A tyrosine on a surface loop is the landmark of this site on bacterial bis(5'-nucleosyl)-tetraphosphatase [asymmetrical]. Its ring offers a binder a flat face to rest against, in a site that also holds lysines, arginines and glutamates.

Target sequence: MVRRHSSERFQLSCGGVVYRLEGSQPVYLLLRAYKNWDFPKGLLQPGEKPIETALREISEETGLGTLRLPLGELYKETEPYGKHKIARFYLVNAPEGEVTLPSSPQLGRPEHHEFRWLHYEAARELLPPRLQTILDWAHKEIRTHVLHGLQS

The starting design, a helical minibinder of 89 residues: SEEVREAREELREEGDPVMRRVREYIARRENRPMTPEERADFEELRRYADEADRRFSRLLNMPDSGALEDMSRMDRIFDNFEEPLEEHR

Here is the predicted structure of the unmutated complex.
């Protein structure tokens, strides 16, 4: 298949690797729909910047109200997958609040069936290879940031 | 509009094979003996697939107005079938 740069129309989903710190160790929020574990994300909407879509989708899918960006708008994208899809993930700190999995008006139920807060190794075991790459990057960046804060 | 028409056509092209494969898997599996745990997993799949099929059909037949956000949610649903079905090929 020939990939044409100027004619490629990729669907960009925007979301976040949502984490909080238990002591100095990050725990990551994963969401399950049916059998698949993922980070919170949704398709980029007209009129929104990617970061705006990411934060809105996280709030809508998890019910978390306090979202912070201590590492700024640093992000990583997946390689293309499926039919012309790319997912972009920011590093989003959610220091407090409970995940409620709010209902989707269209479904009459939450879009996701389950959520878990997991340490790196356990989260990695649940994620597909495409998202393991994202988690590995996020874990490295967050650990580096935490270590620099301890060394100041 | 043309944008909505193109999105709906793309949705059909992605979704028809997925839903066909899901229906075929369900038909094959429901005639086989199952443990209680396997039955629970199968019924979860059936419910998820039934909901997906109804929503897919509704989106394909609704008027063009107001459809884009709902179509984007079908993308996640189709993705959620791919990995489980690959394991059961």
């Amino acid at each position: 298949m020939v990939r044409r740069h100027s004619s490629e129309r990729f669907q960009l989903s925007c979301g976040g690797v949502v984490y909080r710190l238990e002591g100095s160790q990050p725990v990551y929020l994963l969401l399950r729909a049916y059998k698949n574990w993922d980070f919170p994300k949704g398709l980029l909407q007209p009129g929104e910047k990617p970061i705006e879509t990411a934060l809105r989708e996280i709030s809508e899918e998890t019910g978390l109200g306090t979202l912070r960006l201590p590492l700024g708008e640093l992000y990583k994208e997946t390689e293309p997958y499926g039919k012309h899809k790319i997912a972009r993930f920011y590093l989003v700190n959610a220091p407090e609040g409970e995940v409620t999995l709010p209902s989707s008006p269209q479904l009459g139920r939450p879009e996701h069936h389950e959520f878990r807060w997991l340490h790196y190794e356990a989260a990695r075991e649940l994620l597909p290879p495409r998202l393991q790459t994202i988690l590995d990057w996020a874990h490295k960046e967050i650990r580096t940031h935490v270590l620099h804060g301890l060394q100041s | 509009s043309e944008e909505v028409r193109e999105a709906r056509e793309e949705l059909r092209e992605e979704g028809d094979p997925v839903m066909r494969r899901v229906r075929e898997y369900i038909a094959r599996r429901e005639n086989r003996p199952m443990t209680p745990e396997e039955r629970a997993d199968f019924e979860e799949l059936r419910r998820y697939a039934d909901e997906a099929d109804r929503r897919f059909s509704r989106l394909l037949n609704m008027p063009d107005s107001g459809a884009l956000e709902d179509m984007s949610r079908m993308d996640r649903i189709f993705d959620n079938f791919e990995e489980p079905l690959e394991e059961h090929r």

At the outset, the binder's second helix lies against that tyrosine, target Y34. Its third helix meets charged target residues including K41, K85 and E111, while its first reaches target K85 through binder E14. Every structure and outcome here is a computed prediction, with no experiment behind it. Each candidate is built on the best design so far, the incumbent, and compared with it.

## Candidate 1: Y48R

Y48R is likely a setback. Binder Y48, on helix 2, rests against target Y34 and H113, and with arginine there the binder has no reliable placement. A flexible, charged chain seems a poor stand-in for a ring nestled against other rings.

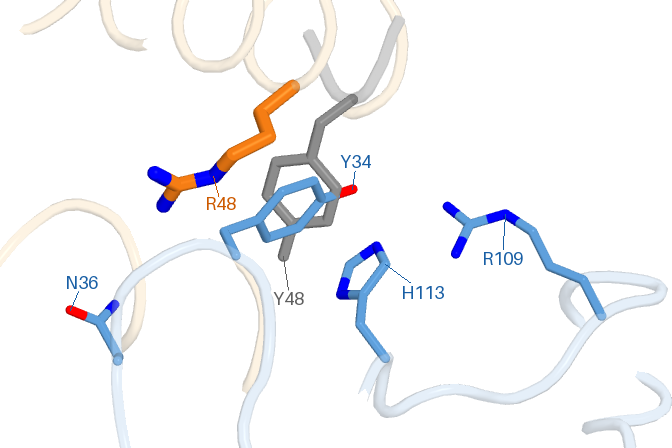
Y48R near target Y34, R109 and H113, with the old side chain gray, the new one orange and target residues blue. These views use one predicted model apiece and draw its polar contacts as dashes; only those that persist from model to model count as bonds in the text.

## Candidate 2: Y48E

What Y48E produces is weaker predicted binding. Again the complex cannot be modelled with confidence. Since both charges fare poorly, the probable cause is the loss of tyrosine's aromatic packing, and the starting design stays.

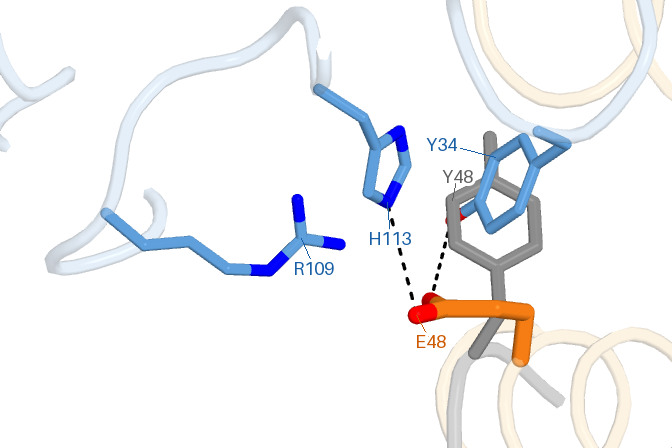
Y48E beside target Y34, R109 and H113.

## Candidate 3: E44L+E51A+D75E

The E44L+E51A+D75E variant is expected to lose affinity. In the incumbent, these three binder acids form salt bridges with target R32, R109 and K85, respectively. The substitutions remove two charges and lengthen the side chain carrying the third. No trustworthy pose emerges, and no single change can be blamed.

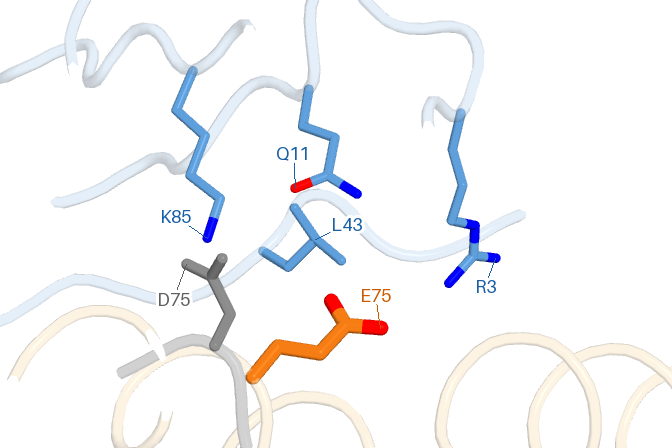
D75E with target Q11, L43 and K85.

## Candidate 4: E10L

Judged against the incumbent, E10L confers greatly improved predicted binding. Binder E10, on helix 1, has no lasting partner, whereas leucine settles against target V2, R9, Q11 and H84. Even polar side chains have carbon-rich stretches, and leucine plausibly benefits from burying them.

The binder shifts, its E6 pairing with target R9 and its A7 backbone hydrogen bonding to target Q11, while its R73 gives up target E60. E10L is carried forward.

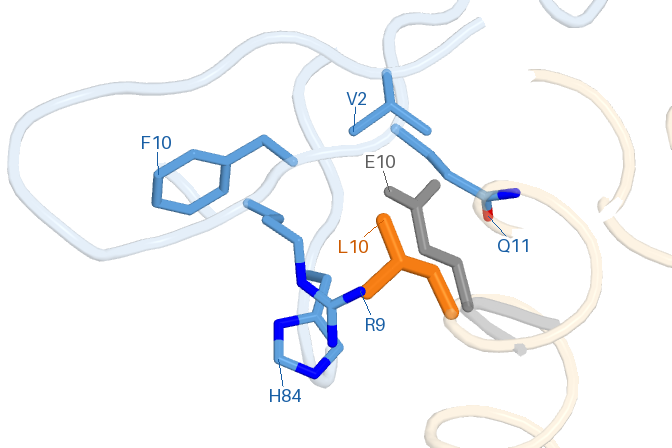
E10L among target V2, R9, Q11 and H84, with the old binder laid onto the new pose.

## Candidate 5: E83H

E83H is likely an improvement. Binder E83, late in helix 3, makes no consistent contact, but histidine lies against target P128, where a ring may suit proline's nonpolar surface. Binder D75 also gains hydrogen bonds to target S13 and K85, although binder E44 loses a salt bridge to target K35. E83H joins the incumbent.

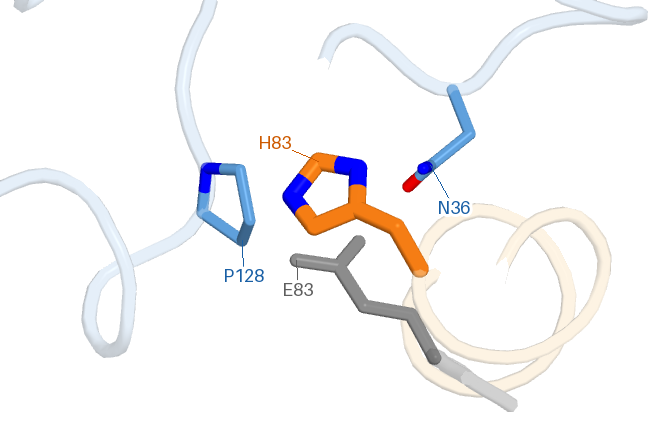
E83H near target N36 and P128, with the old binder laid onto the new pose.

## Candidate 6: L45F

What L45F produces is essentially unaltered binding in the prediction. Leucine and phenylalanine both press against target Y34 from helix 2, so the larger ring finds no new partner. Other contacts come and go, and leucine stays.

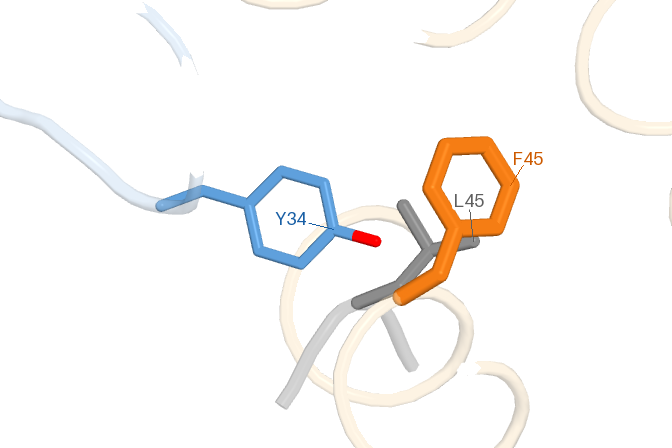
L45F beside target Y34.

## Candidate 7: L10F

The L10F variant is predicted to lose affinity. Phenylalanine touches the same target residues as leucine: V2, R9, Q11 and H84. Along helix 1, however, binder E6, E13 and E14 lose contacts with target R9, H84 and G82, respectively. The bulkier ring may keep its neighbours from seating well, and it is dropped.

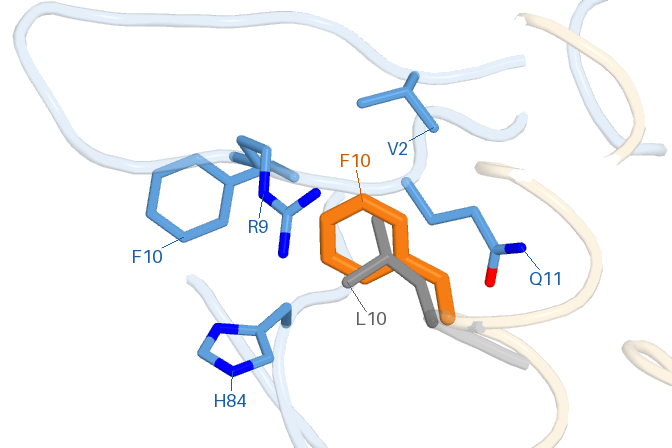
L10F among target V2, R9, Q11 and H84.

## Candidate 8: F78N

Relative to the incumbent, F78N confers diminished predicted binding. Binder F78, on helix 3, only grazes target K85, and asparagine holds no target contact, yet the binder adopts a different pose. So small a direct loss explains little. Perhaps phenylalanine supports the binder's own helical packing.

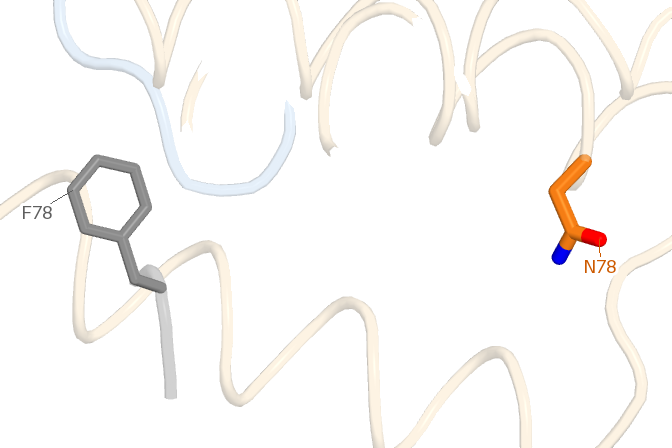
F78N, with the old binder laid onto the new pose and no target residue close enough to draw.

## Candidate 9: D79T

D79T is likely a major setback. From helix 3, binder D79 forms salt bridges with target K41 and K85 and a hydrogen bond with target Y81. Threonine manages only a hydrogen bond to target K85. Pairing with both lysines apparently matters much more than escaping the nearby negative charge of target D38, so aspartate remains.

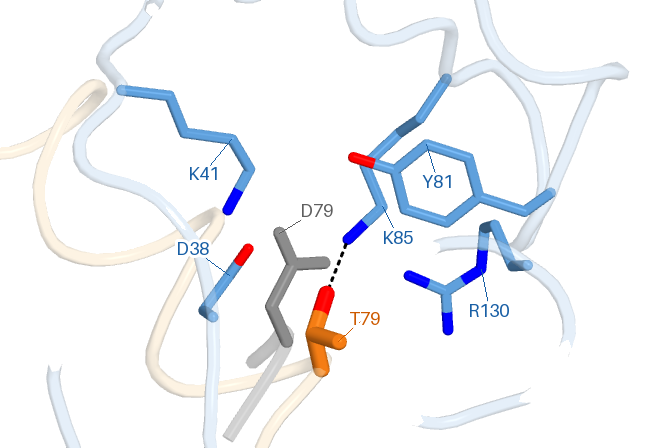
D79T with target D38, K41, Y81 and K85.

## Candidate 10: E14H

What E14H yields is weaker modelled binding. Binder E14 lies against target G82, hydrogen bonds to the backbone of target K83 and pairs with target K85. Histidine keeps no stable contact, which presumably loosens helix 1 from this loop. The incumbent stands.

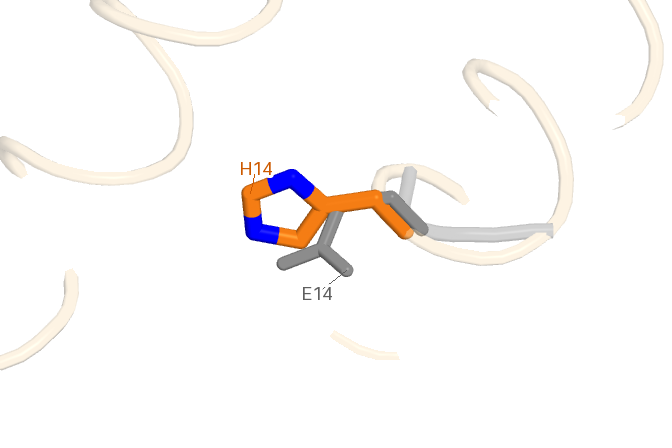
E14H, with the old binder laid onto the new pose and no target residue within drawing range.

## Candidate 11: R73Y+P84Y

The R73Y+P84Y variant is expected to gain affinity. Both substitutions sit on helix 3. Binder Y73 gives up arginine's salt bridges to target E57, E61 and E111 but still leans on target L107 and E111, while binder R76 picks up target E57.

Binder Y84 meets target Y34 and K35, as proline did, and may offer more surface and a more regular helix. Neither substitution is tested alone, and both are kept.

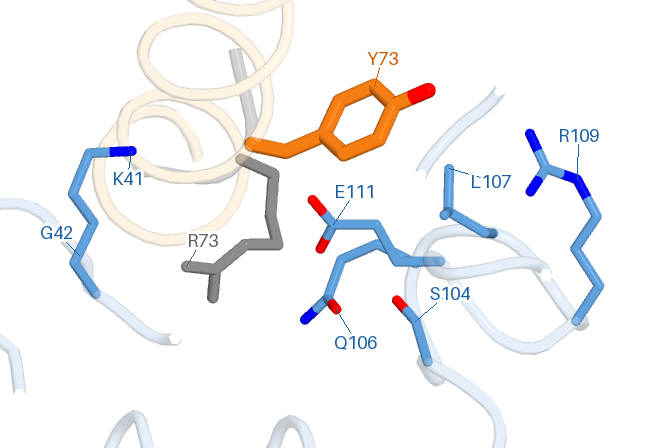
R73Y near target Q106, L107, R109 and E111.

## Candidate 12: L45F+D53E+S72Q

Compared with the incumbent, L45F+D53E+S72Q confers no real change in predicted binding. Binder Q72, on helix 3, trades serine's hydrogen bond to the target L43 backbone for packing on that residue and a hydrogen bond to target E57. Binder F45 only brushes target Y34, and binder position 53 stays out of contact. Gains and losses may cancel, and the set is not adopted.

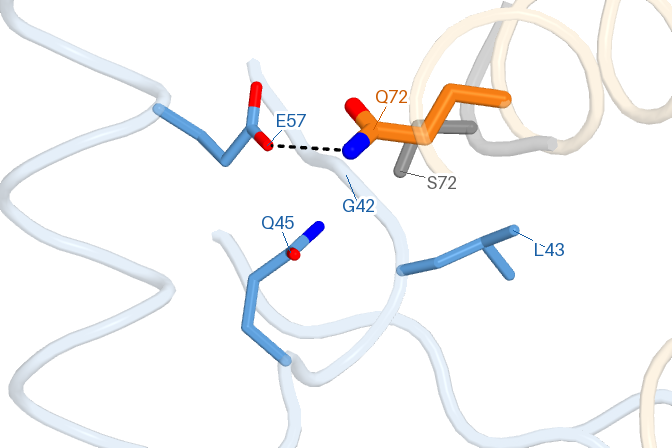
S72Q with target G42, L43, Q45 and E57.

## Candidate 13: S72Q+R76L+N80A

S72Q+R76L+N80A is likely an improvement. Binder L76 replaces arginine's salt bridges to target E57, E61 and E111 with packing against target A33, E111 and H112. Binder Q72 retains the hydrogen bond to the target L43 backbone and adds one to target E57. At binder position 80, contact moves from target N36 to Y34.

Burying a charge means stripping away its water, so neutral packing may be the better bargain here. The credit belongs to the group, and all three helix 3 substitutions are carried forward.

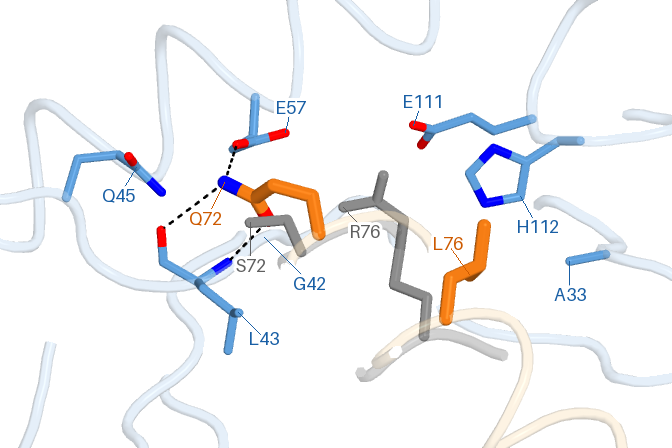
R76L and S72Q among target A33, L43, E57, E111 and H112.

## Candidate 14: L11I

What L11I gives is much the same computed binding. On helix 1, isoleucine sits against target Q11, which leucine hardly reaches, but the binder's A7 backbone loses its hydrogen bond to that same glutamine. It looks like an even trade, and leucine is retained.

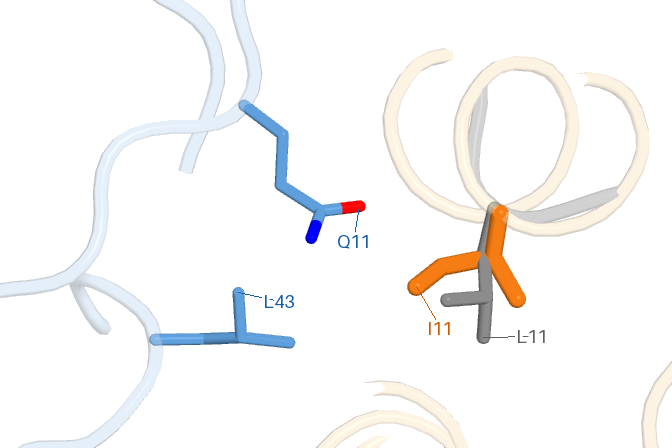
L11I beside target Q11 and L43.

## Candidate 15: L11Y+Y73E+H83E

The L11Y+Y73E+H83E variant is predicted to lose a great deal of affinity. Binder Y11 gains a hydrogen bond to target Q11, and binder E73 forms a salt bridge with target R109 where tyrosine made a hydrogen bond. Binder position 83 leaves target K35 and N36 for P128, and helix 1 loses packing on target M1, V2 and F10.

The new polar contacts may not repay the lost packing, though the contacts do not single out a cause. All three are discarded.

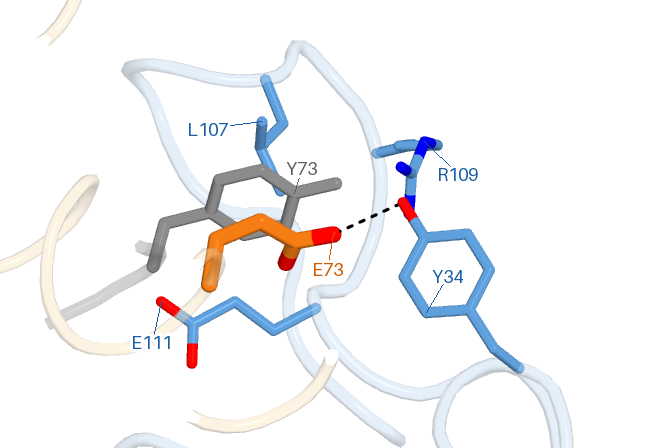
Y73E with target Y34, L107, R109 and E111.

## Candidate 16: E14L

Set against the incumbent, E14L confers about the same predicted binding. Glutamate's hydrogen bonds to the backbone of target K83 and H84 give way to leucine packing on target Q11, H84 and K85. Together with E14H, this suggests that staying in contact matters more here than carrying a charge. Binder E14 stays.

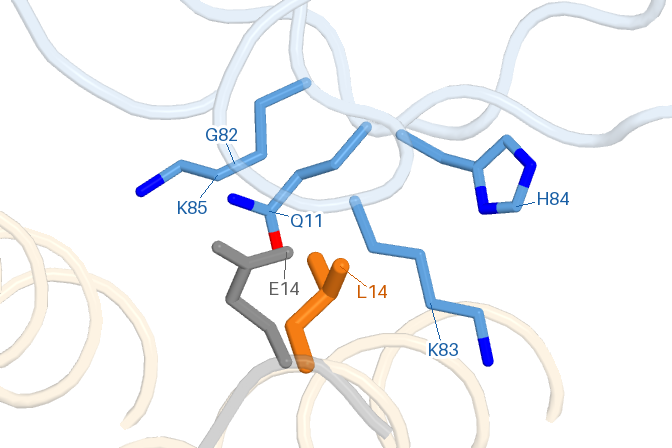
E14L near target Q11, K83, H84 and K85.

## Candidate 17: E44D+D79M

E44D+D79M is likely a large setback. The shorter binder D44 scarcely reaches target Y34, which glutamate rested against. Binder M79 lies against target Y81 and K85 but cannot form salt bridges with target K41 and K85. That echoes D79T, although either substitution could contribute, and neither is kept.

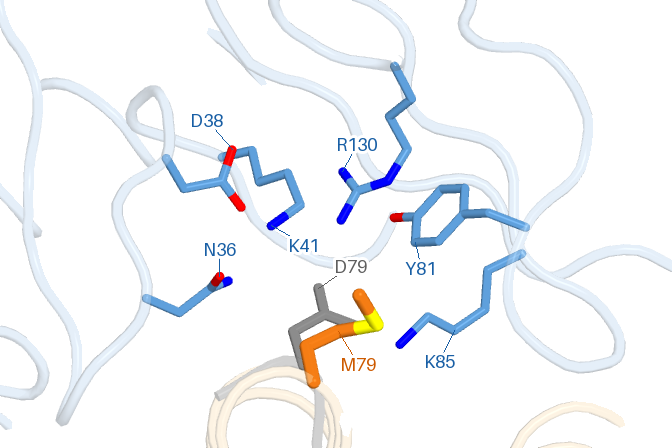
D79M with target D38, K41, Y81 and K85.

## Candidate 18: E13D+D41E+E51H

What E13D+D41E+E51H produces is far weaker predicted binding. In the incumbent, binder E13 hydrogen bonds to target H84, while binder D41 and E51 pair with target K35 and R109. Altered reach and a lost charge could disturb these links, but the variant's placement is too uncertain to tell.

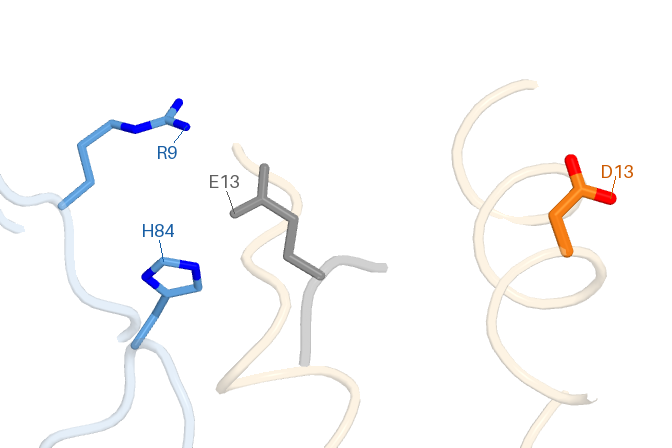
E13D near target R9 and H84, with the variant laid onto the earlier design's pose.

## What the target wants

The best design overall is candidate 13, which carries E10L+S72Q+R73Y+R76L+N80A+E83H+P84Y. Its interface is modelled confidently, and it is predicted to bind far better than the start.

Final sequence: SEEVREARELLREEGDPVMRRVREYIARRENRPMTPEERADFEELRRYADEADRRFSRLLNMPDSGALEDMQYMDLIFDAFEHYLEEHR

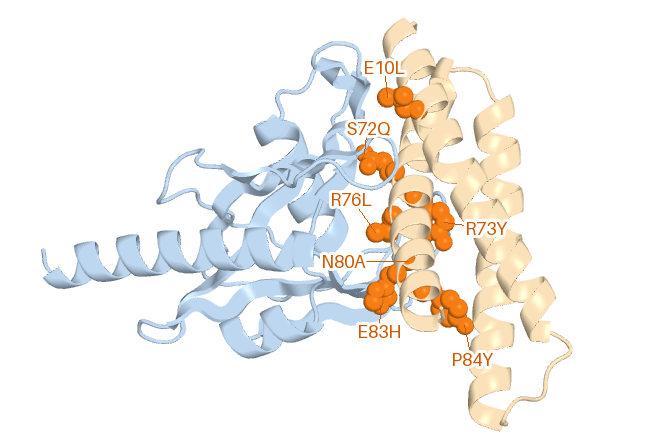
The final complex, with the target pale blue, the binder pale orange and side chains that differ from the start as orange spheres.

On binder helix 1, the predictions favor leucine at position 10, against target V2, R9 and H84, over either glutamate or phenylalanine. Binder position 14 does best with a side chain that stays in touch with the target, as glutamate and leucine do. On helix 2, they favor keeping the Y48 ring against target Y34 and H113, and more tentatively the acids facing target K35 and R109.

On helix 3, they favor aspartate at 79 for target K41 and K85, histidine at 83 and phenylalanine at 78. They also prefer the uncharged binder residues Q72, Y73, L76, A80 and Y84, though only as tested in groups. The changes to avoid are a charge at binder position 48, extra bulk at 10 and loss of the acid at 79.